# A minibinder against beta-galactosidase, change by change

The starting design was a 94-residue minibinder with five helices, set against a beta-galactosidase sequence from Pseudomonadota that may be a single domain of the enzyme.

Target: MAHLRPLDGTPTRGGVFFKGNLHVDSPGDVYVDMADWDKGYLWVNGRLLGRYWRIGPQQRLYCPGPWLKAGDNEVMVLDLHRHVAGRIRAAAHLHRENA

Starting binder: SKEEKEILKIFYKFLEGRLSKKEIDSVKKAIKIILKSKNKESFVKIMEKEFKKDGSKVSKKNIEKLYKNNRAAGPGELFEDLKEIVLKYLQENN

Predicted complex (target, then binder):
């Protein structure tokens, strides 16, 4: 699980960049769960993974293992609507539905 | 188009107050990739080229999974997203 901070200090509106670290013990392909976020874009180690949106179709974003390293991996999020960071979790398996 | 170029210009100005040069470059690369990627085949070609420059060893299968991350995120969706951010930014600064 990663803990992110907004880059704009104390924002009161969406359209905010957040940054933090995602800890990985053993690098491999993962799916990054963005369900706590609204709509936006996710980068890992400076590389765009893609666009998530709470209502779909993509709430989890695939991250290739070669883009990860053991230990801390820098993550950046641009969320169009949130000004408070959500949680980020990574798992080895894709969930097609969030139920 | 002229509107899209103006949106990008303002968005890049928005970035300058918030991101480091490295982070701005990462965002610009991401935008470039989205704008050039009209379908799965073009996305794969562009990403293979970028990975070769990068030295990353990522398979074609990995890239196809990355394409699924961007399934509803073509140039049109990108500009609608950027326009929303730009309009909020302009309201706060004007």
């Amino acid at each position: 699980m990663a803990h992110l901070r907004p880059l704009d200090g104390t924002p009161t509106r969406g359209g905010v960049f957040f940054k933090g670290n995602l800890h990985v013990d053993s690098p491999g392909d993962v799916y990054v769960d963005m369900a706590d976020w609204d709509k936006g874009y996710l980068w890992v180690n400076g590389r765009l993974l893609g666009r998530y949106w709470r209502i779909g179709p993509q709430q989890r974003l695939y991250c290739p293992g070669p883009w990860l390293k053991a230990g801390d991996n820098e993550v950046m999020v641009l969320d169009l609507h949130r000004h408070v960071a959500g949680r980020i979790r990574a798992a080895a398996h894709l969930h097609r539905e969030n139920a | 188009s002229k509107e899209e170029k103006e949106i990008l210009k303002i968005f890049y100005k928005f970035l300058e107050g918030r991101l480091s040069k490295k982070e701005i470059d990462s965002v610009k690369k991401a935008i470039k990739i989205i704008l050039k990627s009209k379908n799965k085949e073009s996305f794969v070609k562009i990403m293979e080229k970028e990975f070769k420059k990068d030295g990353s060893k990522v398979s074609k299968k990995n890239i196809e999974k990355l394409y699924k991350n961007n399934r509803a995120a073509g140039p049109g969706e990108l500009f609608e997203d950027l326009k929303e951010i730009v309009l909020k930014y302009l309201q706060e600064n004007n």

All structures and shifts in binding described here are a computer model's predictions, not laboratory observations.

On binder helix 1, F14 and L15 rested against target F17, and R18 formed a salt bridge with target D8. Helix 2 lay across target W43 and L48, while helix 3 covered target W67. Helix 4 ran past target Y62, L49 and R51, and helix 5 met target Y41, L78, L80 and H81.

Each candidate was made from the best design so far, called the template, and compared with it. Residues belong to the binder unless labelled as the target's.

## Helix 4 and the surrounding contacts

Candidate 1, E48Q+S56A+N69G, ranked about the same as the starting design, which remained the template. In helix 4, N69 had hydrogen-bonded to the backbone of target L49 and Y62 and nestled against target L49, L61 and Y62. Glycine kept only the backbone-to-backbone bond with target R51. Loop residue 56 traded a hydrogen bond to target R47 for contact with target P66, and position 48 in helix 3 had no lasting contact either way. Losing so much at position 69 without a penalty suggests either that the asparagine was dispensable or that the changes offset one another.

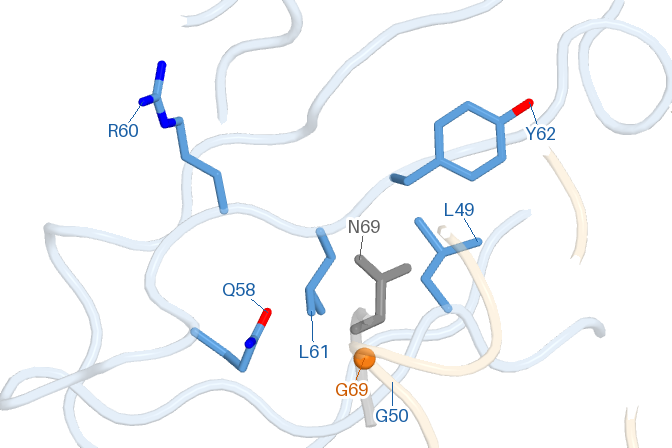
N69G near target L49, L61 and Y62, with the old side chain in gray, the new residue in orange and target residues in blue. Dashes in these pictures mark polar contacts in a single prediction; the text follows the consensus of the predictions, so the two can differ.

Candidate 2, R18K+F51E+K68Y, also left the ranking about level and was not kept. Lysine at 18 preserved the positive charge and the salt bridge to target D8. Glutamate at 51, in helix 3, still lay against target W67 and added a hydrogen bond to it, perhaps making up for the lost ring. In helix 4, the backbone bond from position 68 to target Q58 faded to a glancing contact.

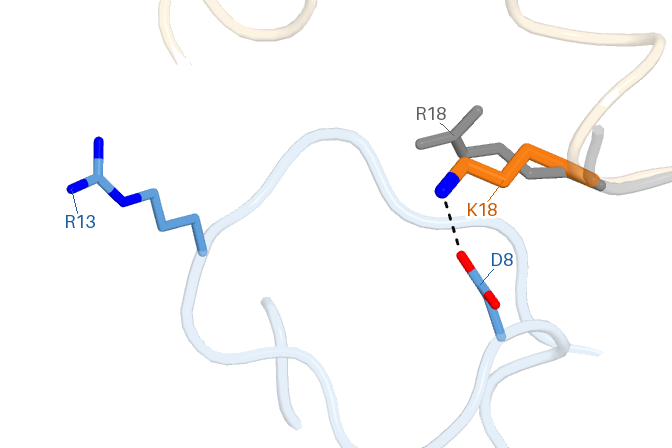
R18K shown with target D8 and R13.

Candidate 3, L15V+A30V+I85R, was less likely to bind, by the model. I85 in helix 5 had sat against target L78 and L80, whereas arginine left those leucines and bonded to the backbone of target G15. V30 in helix 2 kept target L48 but lost target W43, and V15 still touched target F17. Putting a charge where a hydrophobic side chain had covered leucines is a plausible cost, although that change was not tested alone.

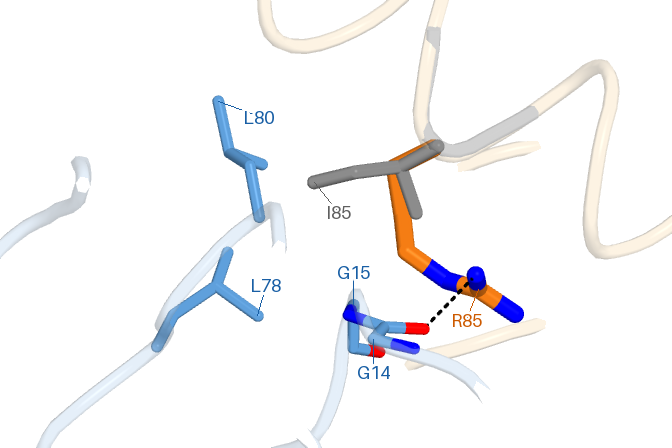
I85R shown with target G15, L78 and L80.

## The middle of the interface, around target L48

Candidate 4, D54E+N70Y+E77N, ranked better and became the template. N70 in helix 4 had offered just a hydrogen bond to the backbone of target L49. Tyrosine bonded to the backbone of target L48 instead and spread across target L48, L49 and G50. In helix 3, the longer E54 kept the salt bridge with target R47 and also reached target W67 with a hydrogen bond. N77 in helix 5 settled against target R51, which glutamate had only grazed.

Some packing was lost elsewhere, between A30 and target W43 and from L66 and N69 to target Y62. Tyrosine seems suited to its site, since it can cover leucines while still making a polar bond, but any of the three changes could have contributed to the gain.

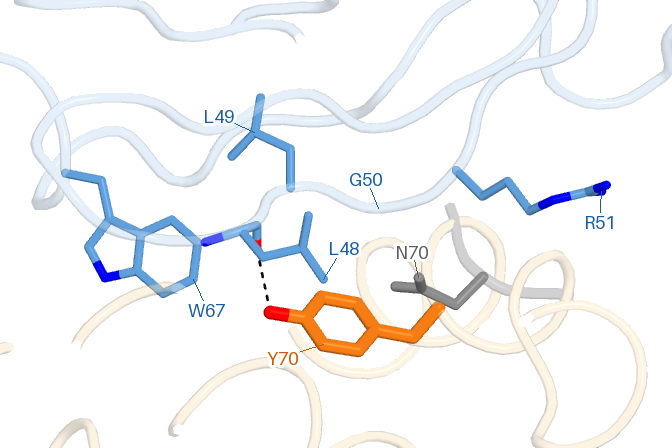
N70Y shown with target L48, L49, G50 and W67.

Candidate 5, A30S, made no real difference to the ranking, so alanine stayed. Serine held the contact with target L48 and added a hydrogen bond to target W43. A hydroxyl has to give up water to make such a bond, which may be why it brought no net benefit.

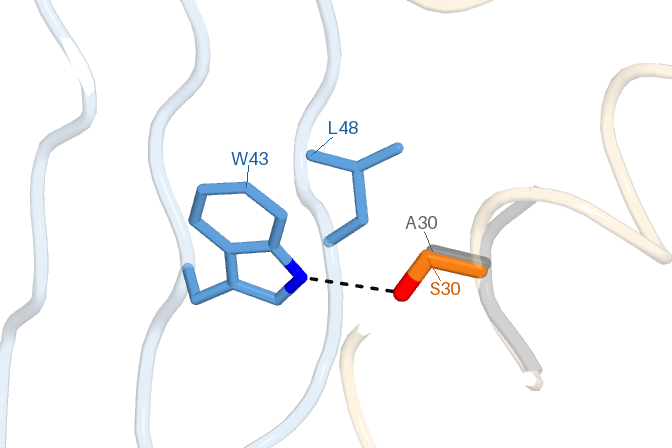
A30S shown with target W43 and L48.

With A30Q+E84W+K88E, candidate 6 ranked worse. Q30 bonded to target W43 and the backbone of target G46, but its helix 2 neighbours lost their packing, S26 against target G46 and I34 against target L48. In helix 5, W84 replaced a hydrogen bond to target H81 with contact across target G14, L80 and H81. E88 exchanged a bond to the backbone of target L80 for a salt bridge with target R13. The larger residue at 30 may have crowded helix 2, though the lost helix 5 bonds could matter as much.

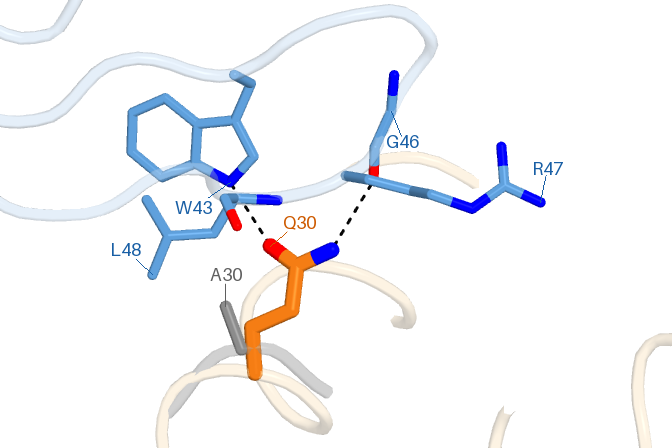
A30Q shown with target W43, G46, R47 and L48.

## Along helix 5

Candidate 7, Q91R, was about as likely to bind as the template, by the model, and was not adopted. Glutamine had hydrogen-bonded to target R13, while arginine found no stable partner. That bond was apparently worth little.

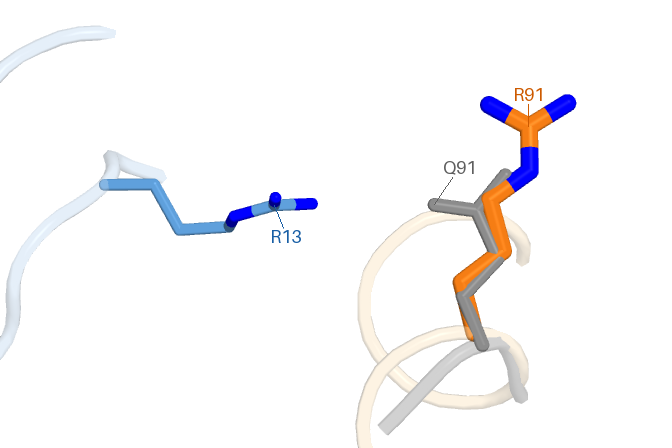
Q91R shown with target R13.

The ranking also held steady for candidate 8, E80K, leaving the template as it was. Neither side chain made lasting contact with the target, which probably explains why even a charge reversal was tolerated.

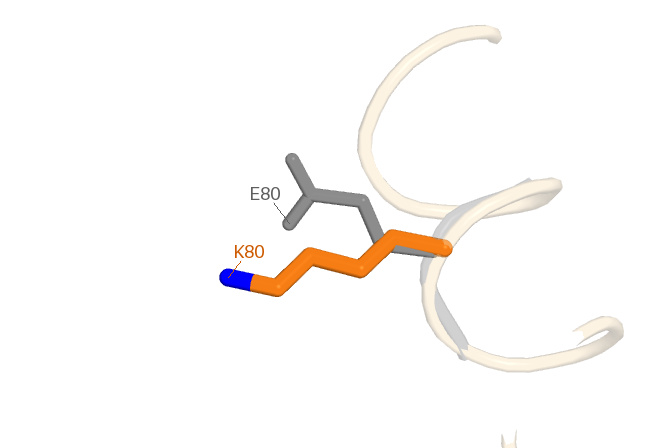
E80K, with no target residue near enough to be drawn.

## Packing around helix 4 and the loops

Candidate 9, N62F+Y70V+L78V, ranked worse. Valine at 70 only brushed the stretch from target L48 to G50 that tyrosine had covered, and the bond to the target backbone was gone. F62 in helix 4 stayed against target Y62 but could not keep asparagine's hydrogen bond to target D29. V78 in helix 5 still met target Y41. The losses at 70 and 62 are the likeliest causes, and this candidate could not separate them.

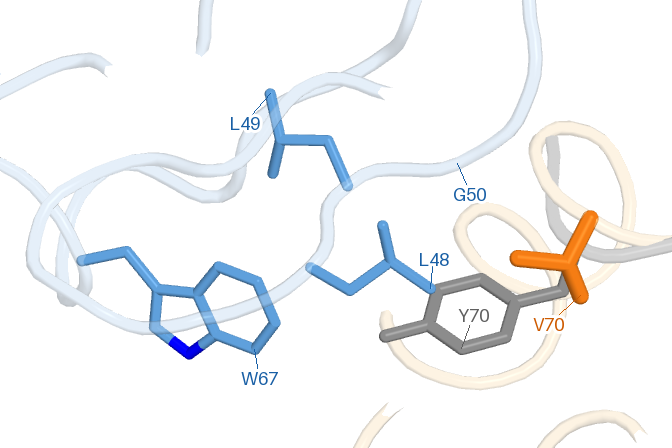
Y70V shown with target L48, L49, G50 and W67.

The model judged candidate 10, L66F+A73M+E92D, less likely to bind. L66 in helix 4 had fitted among target L49, P64 and W67, and phenylalanine swapped target P64 for target Y62. M73, in the same helix, extended beyond target R51 to target Y41, L48 and G50. D92 in helix 5 turned a faint contact with target R13 into a salt bridge.

Meanwhile I34 lost target L48, S56 lost target P66, and E54 lost its bond to target W67. One reading is that extra bulk on helix 4 made local contacts at the expense of the surrounding fit.

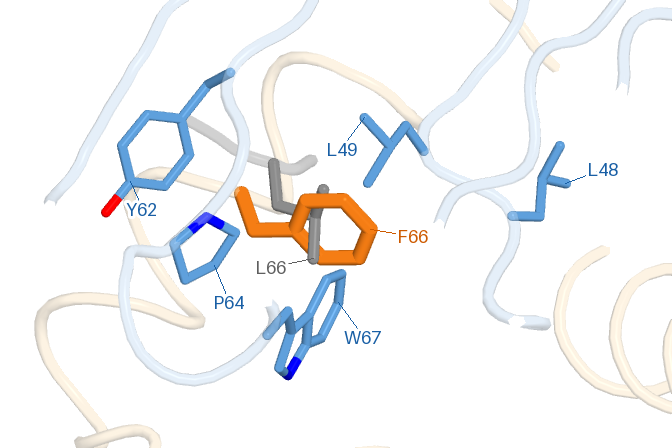
L66F shown with target L49, Y62, P64 and W67.

Candidate 11, A30M+S56N+A73F, ranked worse as well. Both enlarged side chains did less than the alanines they replaced: M30 hardly reached target L48, and F73 lost target R51 without finding another partner. N56 kept the loop's contact with target P66. Nearby, L66 came away from target L49, and the A72 backbone lost its bond to target R51. This suggests that the binder shifted to accommodate residues too large for their sites.

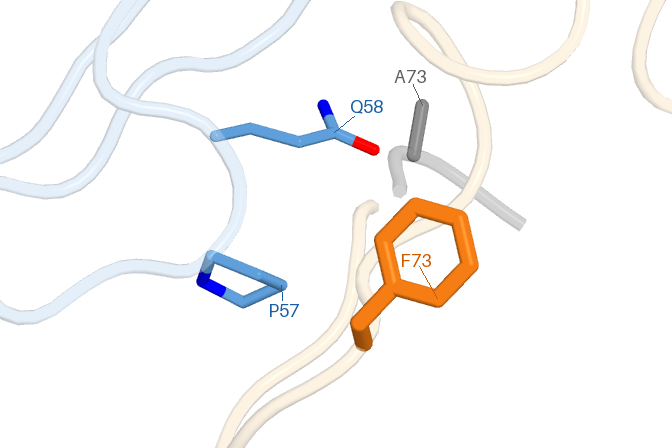
A73F shown with target P57 and Q58, with the old binder laid onto the new pose.

For candidate 12, L19P+K68N+E84R, the model again made binding less likely. L19, in the loop after helix 1, had covered target F17 and M76, and proline held on to neither. R84 gave up the hydrogen bond to target H81 and put a positive charge near target K39. N68 gained a backbone bond to target Q58. Lost hydrophobic cover and charge repulsion are both reasonable explanations for the drop.

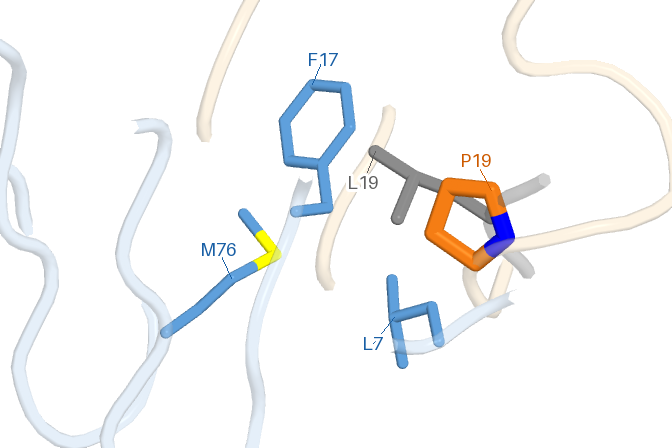
L19P shown with target L7, F17 and M76.

## Where helix 4 meets the target backbone

Candidate 13, N69G alone, ranked better and became the new template. Asparagine's hydrogen bonds to the backbone of target L49 and Y62 disappeared, along with its packing against target L49 and L61. The backbone-to-backbone bond with target R51 survived, and Y70 lost its contact with target G50.

Since contacts were only lost, they do not explain the gain. The two backbones come close here, so glycine may have relieved crowding or avoided the cost of burying an amide. The same change had shown no benefit in candidate 1, where it had two companions and a different template. A useful change can go unnoticed in another context.

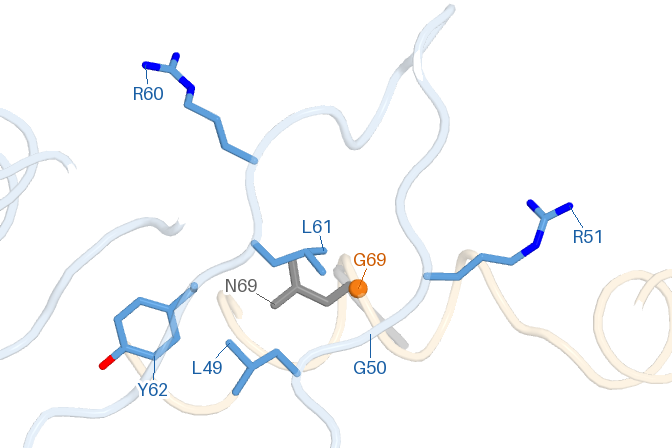
N69G shown with target L49, R51, L61 and Y62.

Candidate 14, R18H+G69L+K88Y, ranked far worse. Leucine at 69 pressed against target L61 and Y62, but the backbone bond to target R51 broke and L66 lost target L49. H18 made a hydrogen bond to target D8 in place of the salt bridge. Y88 dropped the bond to the backbone of target L80 and leaned on target R13. A leucine wedging the backbones apart would fit the earlier preference for glycine, although the other changes may share in this large loss.

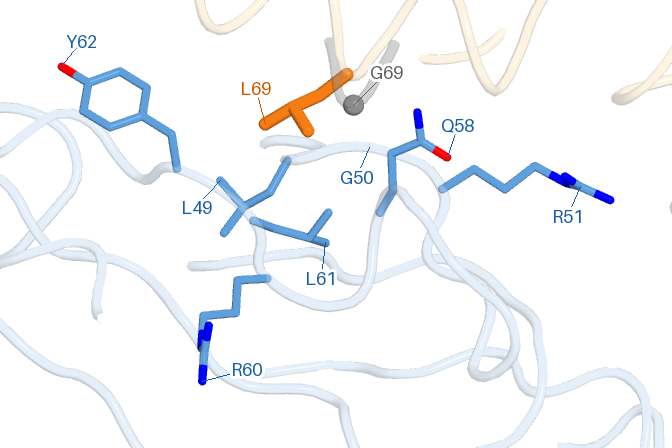
G69L shown with target L49, R51, L61 and Y62.

Candidate 15, L66M+A72P+Q91E, came out roughly even with the template and was set aside. Methionine at 66 kept target P64 and W67 while exchanging target L49 for target Y62. P72 in helix 4 stayed against target R51 without alanine's backbone bond, and A73 and N77 both lost contact with that arginine. Q91 had no steady partner in this template, whereas E91 formed a salt bridge with target R13. P75 also picked up target W53, so gains and losses may have balanced.

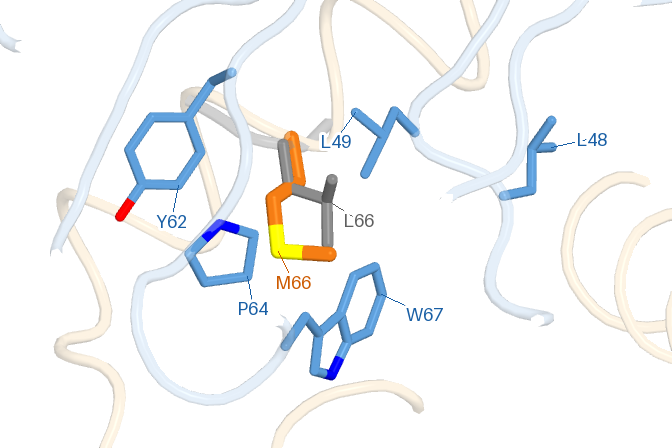
L66M shown with target L49, Y62, P64 and W67.

Y70D left candidate 16 less likely to bind, by the model. Tyrosine's packing against target L48 and L49 and its bond to the backbone of target L48 gave way to a slight touch on target G50. As a single change, this tied the loss directly to position 70. Aspartate is probably too short and too polar to cover these leucines, and the valine of candidate 9 had also lacked the reach.

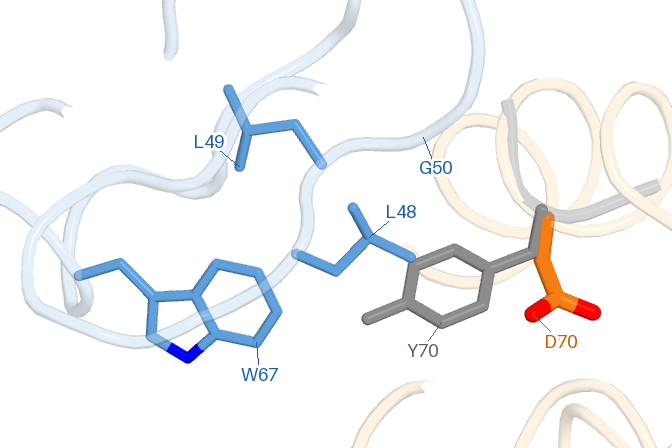
Y70D shown with target L48, L49, G50 and W67.

## Polar contacts near target R13, R51 and Q58

Candidate 17, K88N, ranked on a par with the template, so lysine stayed. The hydrogen bond to the backbone of target L80 was replaced by a hydrogen bond and packing with target R13. The original bond therefore looks replaceable, a reason not to blame its loss alone for candidates 6, 12 and 14.

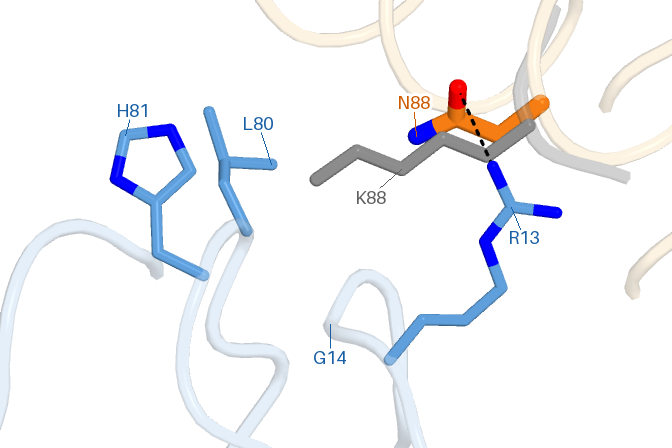
K88N shown with target R13, L80 and H81.

Candidate 18, A72P alone, was neither more nor less likely to bind to any clear degree, by the model, and was not carried forward. Proline again kept the packing against target R51 and lost the backbone hydrogen bond. Either that bond contributed little or proline's rigidity compensated for it.

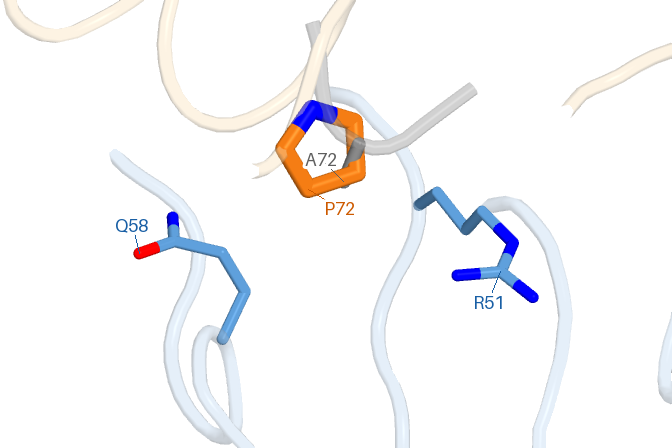
A72P shown with target R51 and Q58.

Candidate 19, K68Q, ranked about the same, and the template stood. Lysine and glutamine both merely skimmed target Q58, consistent with a side chain that has little part in the interface.

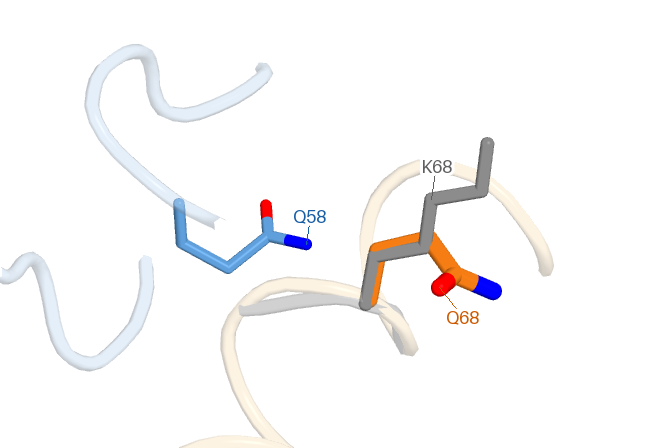
K68Q shown with target Q58.

## The interface as a whole

The best design was candidate 13, carrying D54E+N69G+N70Y+E77N. It ranked better than the start, and its interface was predicted with confidence.

Final binder: SKEEKEILKIFYKFLEGRLSKKEIDSVKKAIKIILKSKNKESFVKIMEKEFKKEGSKVSKKNIEKLYKGYRAAGPGNLFEDLKEIVLKYLQENN

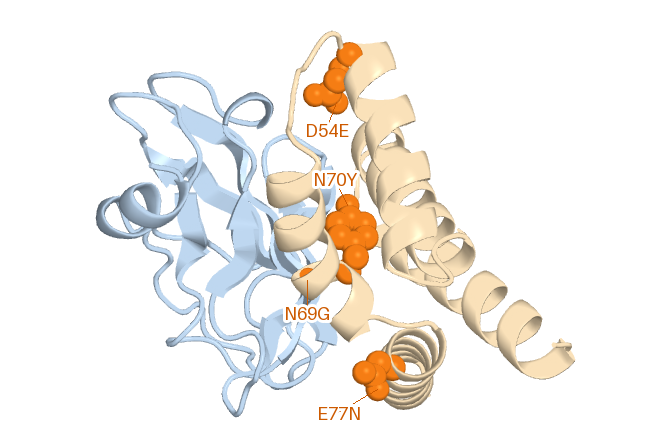
The final complex, with the target in pale blue, the binder in pale orange and the side chains that differ from the start as orange spheres.

The predictions favor a binder whose helix 4 lies close against the target from L48 to R51. The clearest evidence, from single changes, is for glycine at 69 and tyrosine at 70: no side chain where the backbones meet, and next to it a large ring that covers the target's leucines and can hydrogen-bond.

Changes made in groups give less certain support for the rest. They point to small residues at 30 and 73, leucine or methionine at 66, and hydrophobic side chains at 19 and 85 to cover target F17, M76, L78 and L80. The favored polar contacts include a positive residue at 18 for target D8, E54 for target R47 and W67, N62 for target D29, N77 against target R51, and E84 for target H81. D81 engaged target Y41 and R51 in both the starting and final designs but was never varied.

The predictions argue against a short or acidic residue at 70, against bulk at 69 and probably at 30, 66 and 73, and more tentatively against proline at 19 or arginine at 84 or 85. Positions 68, 72, 80, 88 and 91 each tolerated a substitution without benefit, and no candidate that added a salt bridge to target R13 ranked better. In this model, a close fit at the centre appeared to matter more than extra contacts at the rim.